# Tuning a minibinder against a Bacteroides AAA domain protein

The surface covered by this 63-residue minibinder consists of several β-strands, a helix and the loops around them, with many nonpolar side chains and a few charged ones. It belongs to an AAA domain-containing protein from Bacteroides faecichinchillae, whose sequence here may represent a single domain. Nothing described here has been made or assayed, so structures and binding effects alike are predictions.

Target: MNERCILGRKEVVMSEAIKQIVSEFEKPVIDIPSDIMIAIQSSRLDLSQNIPEPQMLVSKENLPVCTRGNFSFVIGLPGARKSFLCSGIAGAFLNENGCMGLDNPNGSGKLLWIDTEQAPGHVAKIGRRLHRIAGLTTNINSDNIIIHMLREYQPP

Starting binder: MIEFINGGDPPDSASSLSRRRLRRLARRARELAPLIIDDDDPDVLYFFTDSDDNRSVVVILAR

A model of the two together, with the target as the first chain:
Amino acid sequence: MNERCILGRKEVVMSEAIKQIVSEFEKPVIDIPSDIMIAIQSSRLDLSQNIPEPQMLVSKENLPVCTRGNFSFVIGLPGARKSFLCSGIAGAFLNENGCMGLDNPNGSGKLLWIDTEQAPGHVAKIGRRLHRIAGLTTNINSDNIIIHMLREYQPP
Amino acid sequence: MIEFINGGDPPDSASSLSRRRLRRLARRARELAPLIIDDDDPDVLYFFTDSDDNRSVVVILAR
């Protein structure tokens, strides 16, 4: 034992007592069911893993506009030109050559349009515009452009 | 005026809608999407039009 260890003998005794006290404080006060605890633990982000960059489904000059697993929002007052911006984003997603300066880096996919606001005539105008941008006929449905009118839908 | 918010970034104080309201709209969009389209499909871009606080909102979900 060196001179540090002599002081460490007292320190070891106090260290063990301190470790016991800290252990008592670190115990969970409330028992959490093991399935919930496992779910919480598995939800923790581990930055040591190789975490891939978000996949861009629509981009502008390499800047993300729409990335897989995320939301984007277009907000405006009634009468704003939201439909033009949304048609540009949707058109870029559908068109290999891009649309309005927007690109689809992946080159393929399906568009799902769910409209809870507009009357059928207005939704149909949107649908025909999307078909024209995609190079499709405007009076026949496409497997790649799916449009639903759910104006009165109330989710559970 | 048209406001575009990237879903990867939370809205700042200049946004016309609160962060809580945007999350609620996004959750509703996420709940509706699997009712309509199969999870086996390739990349899907979802557009959900909705209204909140007398403003028109389009929620865009990329899957």

The binder's first and third strands form backbone hydrogen bonds along the target's G69–G76 stretch, and its second strand pairs with target K110–T116. Substitutions always refer to the binder, and each candidate is compared with the parent, the best design up to that point.

## I5F

I5F leaves predicted affinity about level. This first-strand residue keeps its backbone pairing and side-chain contact with target F73, and the ring also reaches I75. A few contacts disappear elsewhere, possibly offsetting that gain. The parent stays.

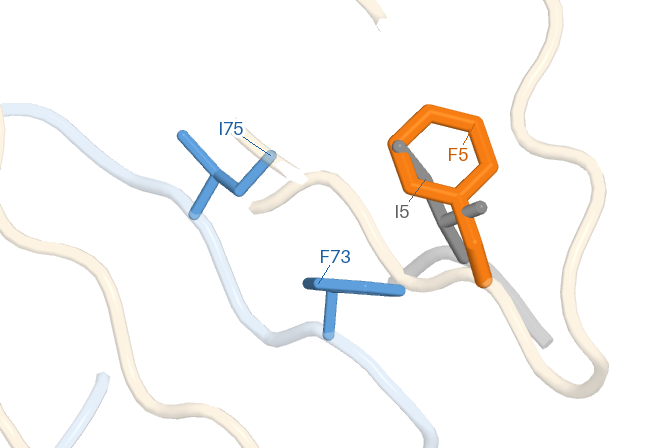
I5F beside target F73 and I75, with the old side chain gray, the new one orange and target residues blue. The close-ups each come from a single predicted structure, whose polar contacts are dashed; the text goes by what most predictions agree on, which may be fewer bonds.

## M1T + N6M

M1T + N6M is expected to make little difference. Either residue at the N-terminus only grazes the target. In the first strand, methionine trades asparagine's hydrogen bond to the backbone of target P64 for nonpolar contact with P64 and V65, apparently an even exchange. Neither substitution is kept.

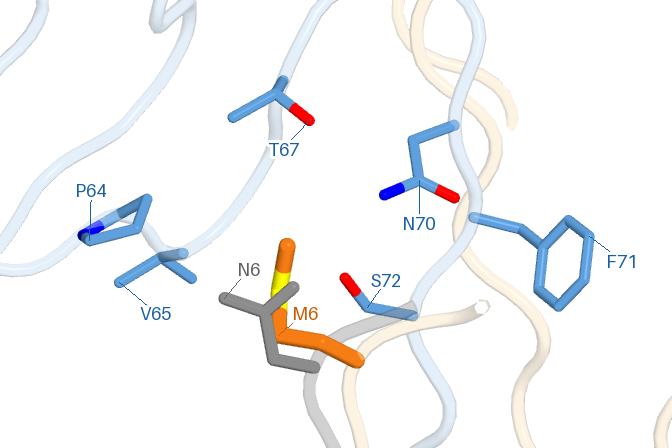
N6M among target P64, V65, T67, N70, F71 and S72.

## V58T

With V58T, predicted affinity rises. Threonine has nearly the shape of valine, so this third-strand residue still pairs with target V74 and rests against C86. Its hydroxyl adds a hydrogen bond to target K82, the likely source of the gain, even as binder T49 loses its bond to target D115. This candidate becomes the parent.

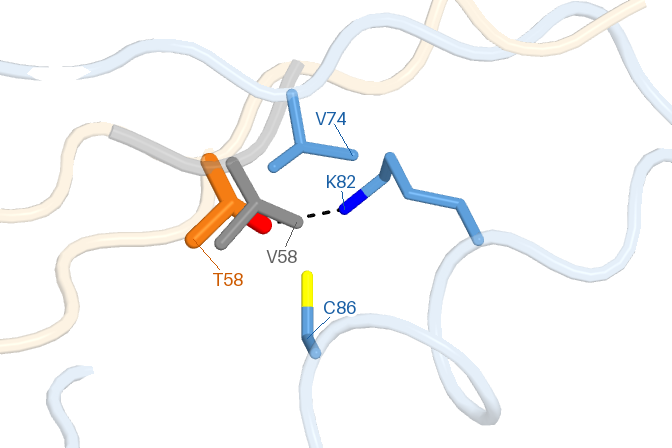
V58T with target V74, K82 and C86.

## L17F + D41Y

L17F + D41Y is expected to hurt. In the parent, these loop residues supply a contact with target I75 and a salt bridge to target K110, respectively. Tyrosine cannot replace that charge, but the candidate has no reliably modelled placement, so the cause remains open. The pair is dropped.

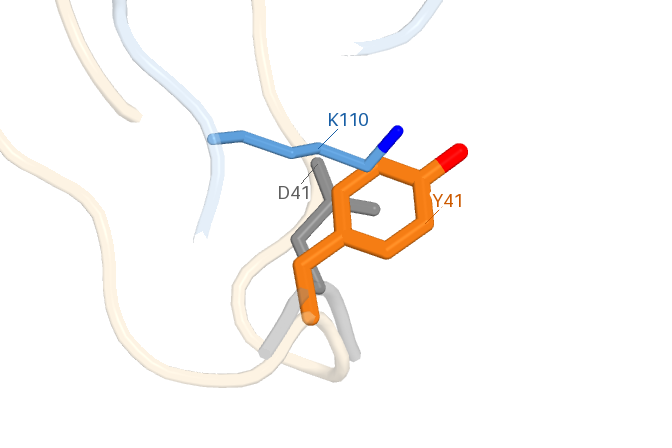
D41Y next to target K110.

## R55F

R55F is predicted to diminish binding and is discarded. Both side chains at this third-strand position lie against target I75 and L77. Elsewhere, binder I2 loses touch with target R81 and K82, and binder N6 loses its hydrogen bond. A rigid ring may crowd the neighboring first strand where a flexible arginine fits.

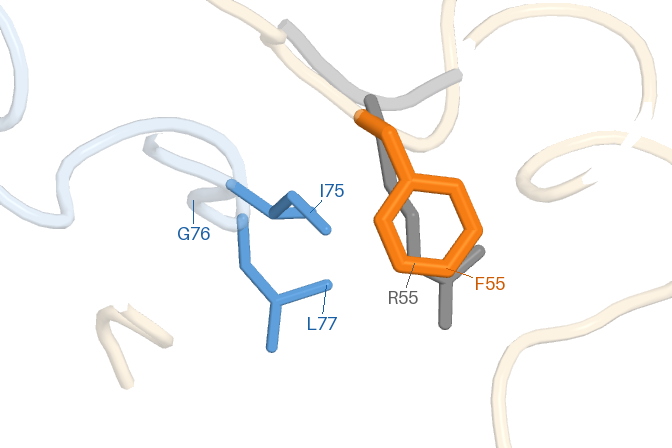
R55F alongside target I75, G76 and L77.

## F47Y + R55Y

Predicted affinity falls with F47Y + R55Y, so the parent stands. Binder F47, on the second strand, occupies a pocket formed by target C86, I89, A90, L111 and W113, where a hydroxyl could be costly to bury. Position 55 again receives a ring. The modelled complex is too uncertain to separate these explanations.

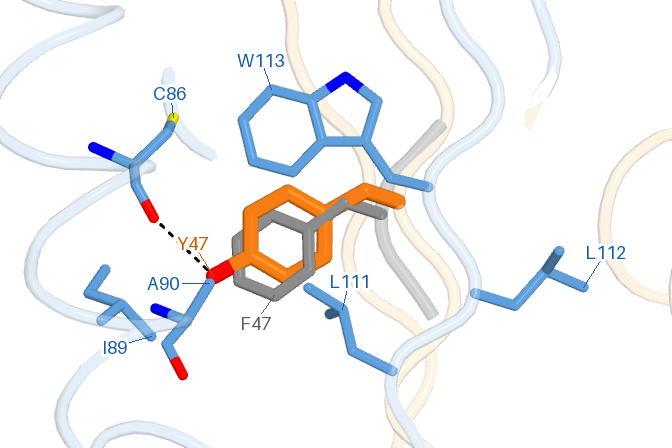
F47Y with target C86, I89, A90, L111, L112 and W113.

## F4T + S56P

F4T + S56P is expected to be a weaker binder and is set aside. Its placement is uncertain, but the parent suggests two costs. Threonine offers less surface than binder F4 for covering target V65, S72 and V74. Proline lacks both the backbone NH and the hydroxyl of binder S56, which hydrogen-bonds to target G76, K82 and E117.

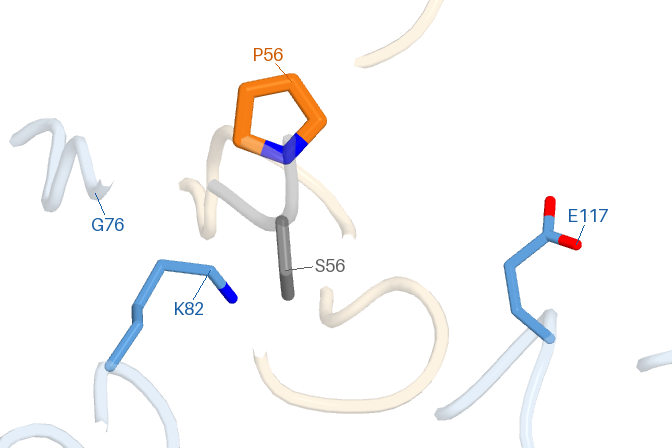
S56P near target G76, K82 and E117.

## E3I + S51H

Predicted affinity falls sharply with E3I + S51H, and neither is retained. In the parent, binder E3 pairs with target I75, while binder S51 hydrogen-bonds to target E117 from the second strand. Histidine might disturb that bond, but without a trustworthy model of the complex, the size of the loss is unexplained.

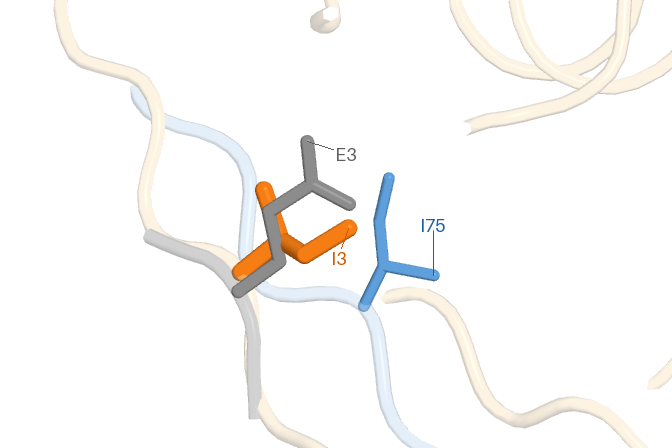
E3I beside target I75.

## D43T + F47L

D43T + F47L is predicted to boost binding. Threonine 43 replaces a salt bridge to target R68 with a hydrogen bond and nestles against L57, R68 and F93; binder P42 also gains a backbone bond to R68. Leucine 47 retains the strand pairing and touches target C86 and W113, giving up I89, A90 and L111. The richer contacts around position 43 suggest a reason, though neither substitution is tried alone. Both carry forward.

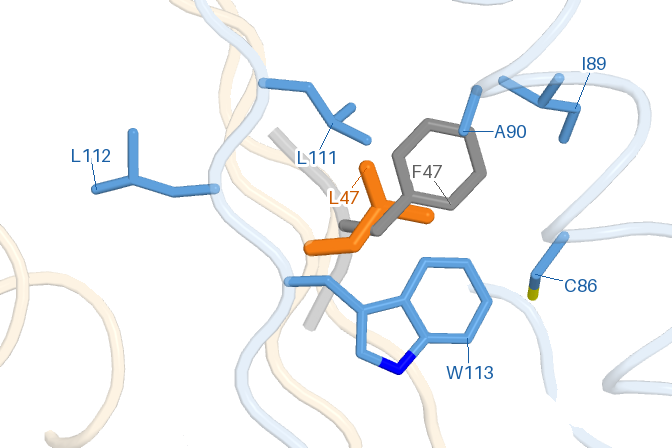
F47L with target C86, I89, A90, L111, L112 and W113.

## D50I + S51R

D50I + S51R is expected to help, and gives the new parent. On the second strand, isoleucine gives up aspartate's hydrogen bond to target T116 and only brushes the surface. Arginine turns serine's hydrogen bond with target E117 into a salt bridge. Removing a negative charge and adding a positive one beside this glutamate could both contribute.

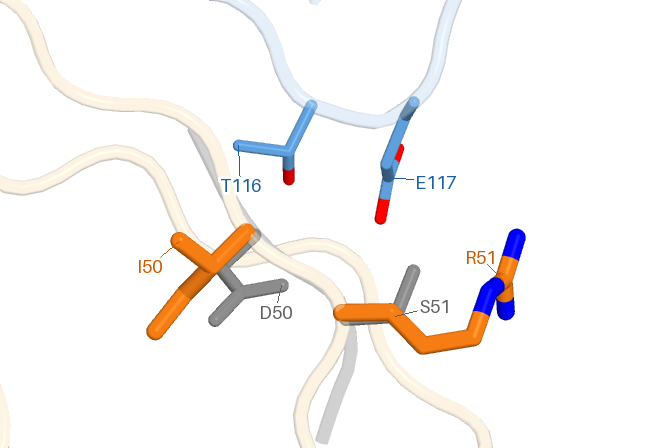
D50I + S51R with target T116 and E117.

## P11W + I60H

P11W + I60H is expected to be a much weaker binder and goes no further. Loop position 11 makes no lasting target contact in either form. Third-strand I60 sits against target S72 and I89, whereas histidine lodges among C66, V74 and I89, and binder M1 loses a backbone bond to target L77. Burying a polar ring in such nonpolar surroundings is a plausible cost, although tryptophan could also disturb the binder's loop.

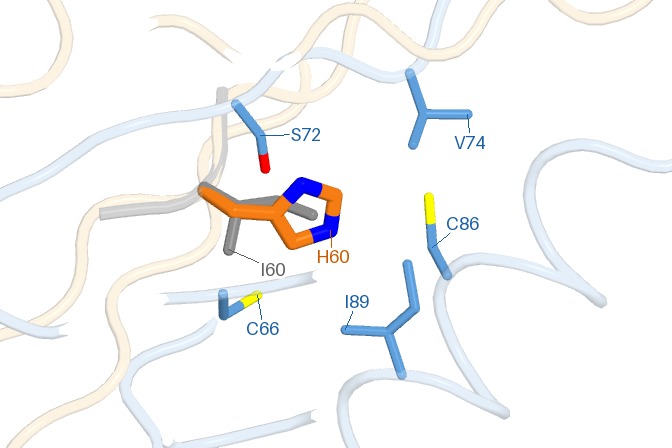
I60H among target C66, S72, V74, C86 and I89.

## P10A

Predicted affinity hardly moves with P10A. Neither proline nor alanine at this loop position holds a steady contact with the target, consistent with a minor role. The parent is unchanged.

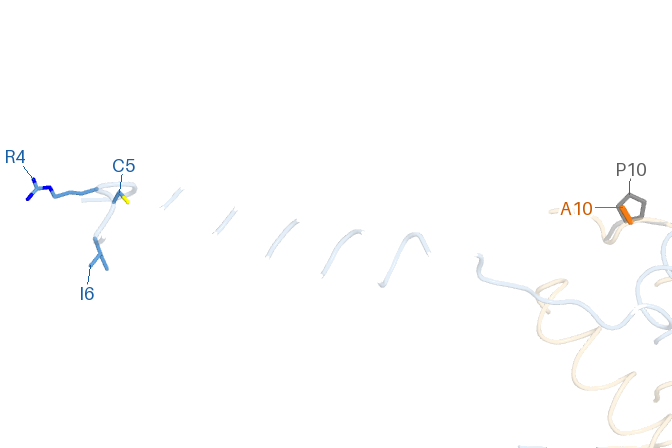
P10A shown with target R4, C5 and I6.

## A26L + I36F

A26L + I36F is expected to be a stronger binder. Both positions lie in the binder's helix. Leucine meets target F71 and F73 as alanine does, with more nonpolar surface to offer. Phenylalanine keeps isoleucine's contacts with target L112, I114 and H148 and extends to L150. Fuller coverage of these patches probably outweighs a few contacts lost elsewhere, and both substitutions join the parent.

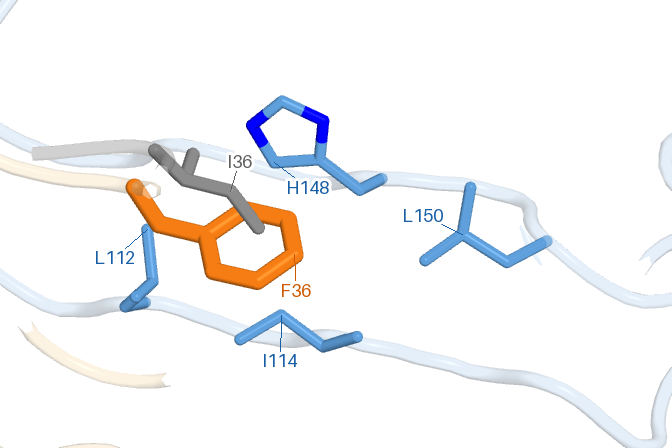
I36F against target L112, I114, H148 and L150.

## E31R + F48V

E31R + F48V has no appreciable effect on predicted binding and is not adopted. Helix position 31 stays out of regular contact with the target whichever charge it carries. On the second strand, valine still reaches target I114, suggesting that a ring is unnecessary there.

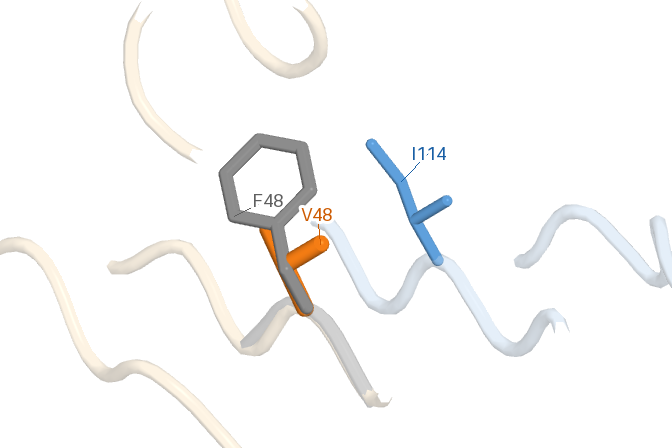
F48V next to target I114.

## L45H + V57T

L45H + V57T is predicted to diminish binding greatly, so the parent remains. Binder L45 fits against target C66, F93 and L111. Histidine keeps F93 but shifts toward L57 and R68, hydrogen-bonds to Q55 and loses the backbone bond to L112. On the third strand, threonine loosens valine's contact with target I75. Both add polarity at nonpolar sites; unlike threonine 58, this threonine finds no hydrogen-bond partner on the target.

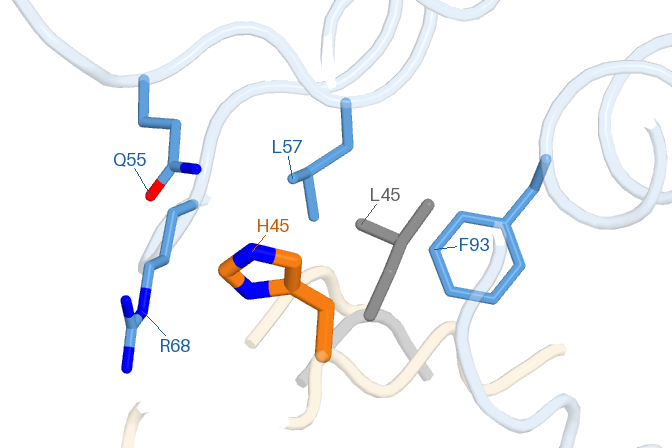
L45H with target Q55, L57, R68 and F93, the old binder overlaid on the new pose.

## F36M + Y46V

F36M + Y46V is expected to bind about as well as the parent, which stays. Methionine reaches the same target residues as phenylalanine, including L150, and valine preserves the second strand's contact with target L112. These sites seem to accept different nonpolar shapes.

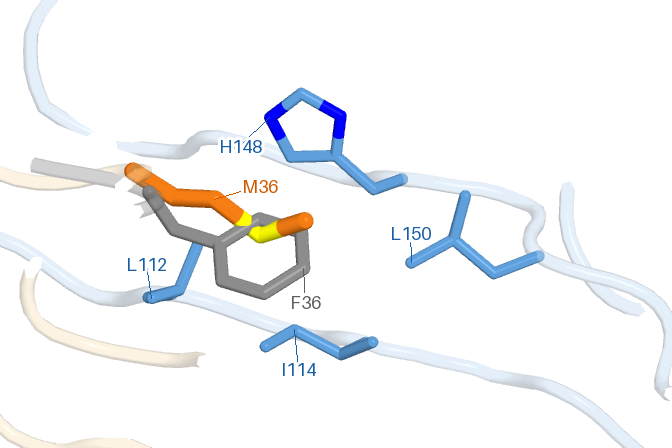
F36M against target L112, I114, H148 and L150.

## G8D

G8D leaves predicted affinity essentially unchanged and is not kept. Where the loop glycine only skims target N70, aspartate hydrogen-bonds to T67 and N70, while binder L26 loses contact with target F73. The new bonds may do little more than replace bonds to water.

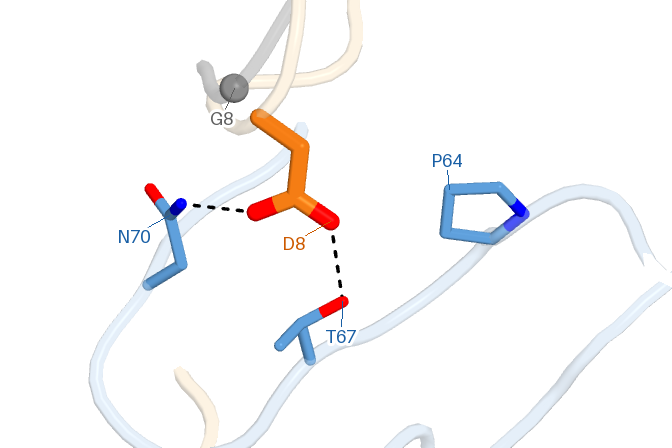
G8D near target P64, T67 and N70.

## L17E + R55Y

L17E + R55Y is expected to hurt badly and is rejected. Glutamate abandons leucine's contact with target I75, and binder L22 and L26 lose contacts with target F73 and F71, respectively. Tyrosine still touches target I75 and L77. A charge may unsettle this nonpolar cluster, but every candidate with a ring at position 55 fares worse, so the blame may be shared.

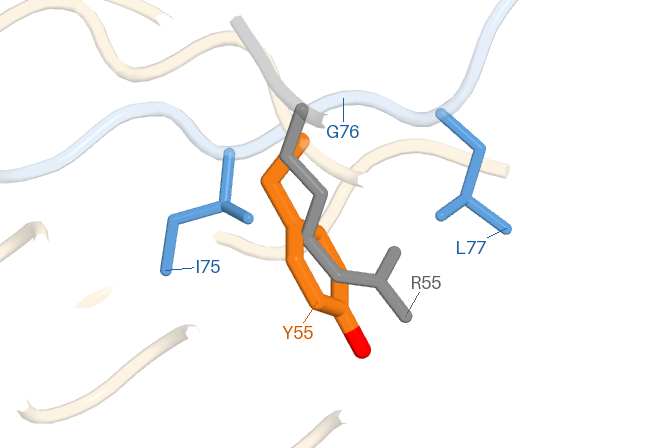
R55Y alongside target I75, G76 and L77.

## The overall best design

The best design carries A26L + I36F + D43T + F47L + D50I + S51R + V58T. It is predicted to bind far more strongly than the starting binder, with a confidently modelled interface.

Final binder: MIEFINGGDPPDSASSLSRRRLRRLLRRARELAPLFIDDDDPTVLYLFTIRDDNRSVTVILAR

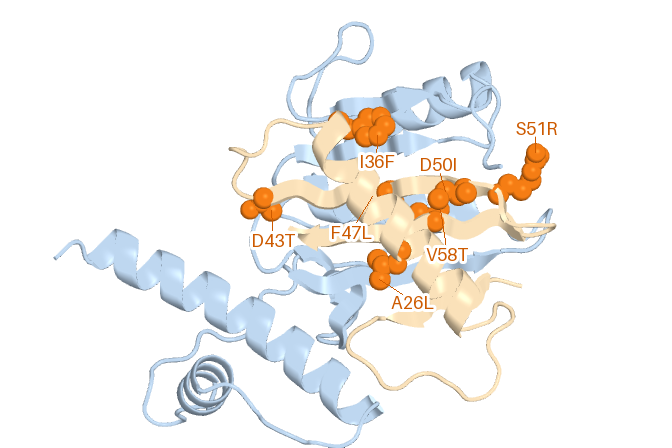
The final complex, with the target pale blue, the binder pale orange and side chains that differ from the start as orange spheres.

## What this target wants from a binder

The predictions favor continuous backbone pairing: binder residues 3–7 and 56–62 along target G69–G76, and binder residues 43–49 along target K110–T116.

Around that framework, they favor nonpolar side chains. Binder L45, L47 and I60 cover the region around target C86, I89 and F93, while binder L17, L26 and V57 cover target F71, F73 and I75. Phenylalanine or methionine at position 36 spans target L112 to L150, and valine appears sufficient at 46 and 48.

Polar groups are favored where the target offers a charged partner: binder T58 for K82, T43 for R68, S56 for K82 and E117, and R51 beside E117, although its salt bridge is absent from the final model. Of these, only T58 shows its benefit as a single substitution.

The predictions argue against a ring at 55 and, on evidence from paired substitutions, against histidine at 45 or 60, glutamate at 17, tyrosine at 47 and proline at 56.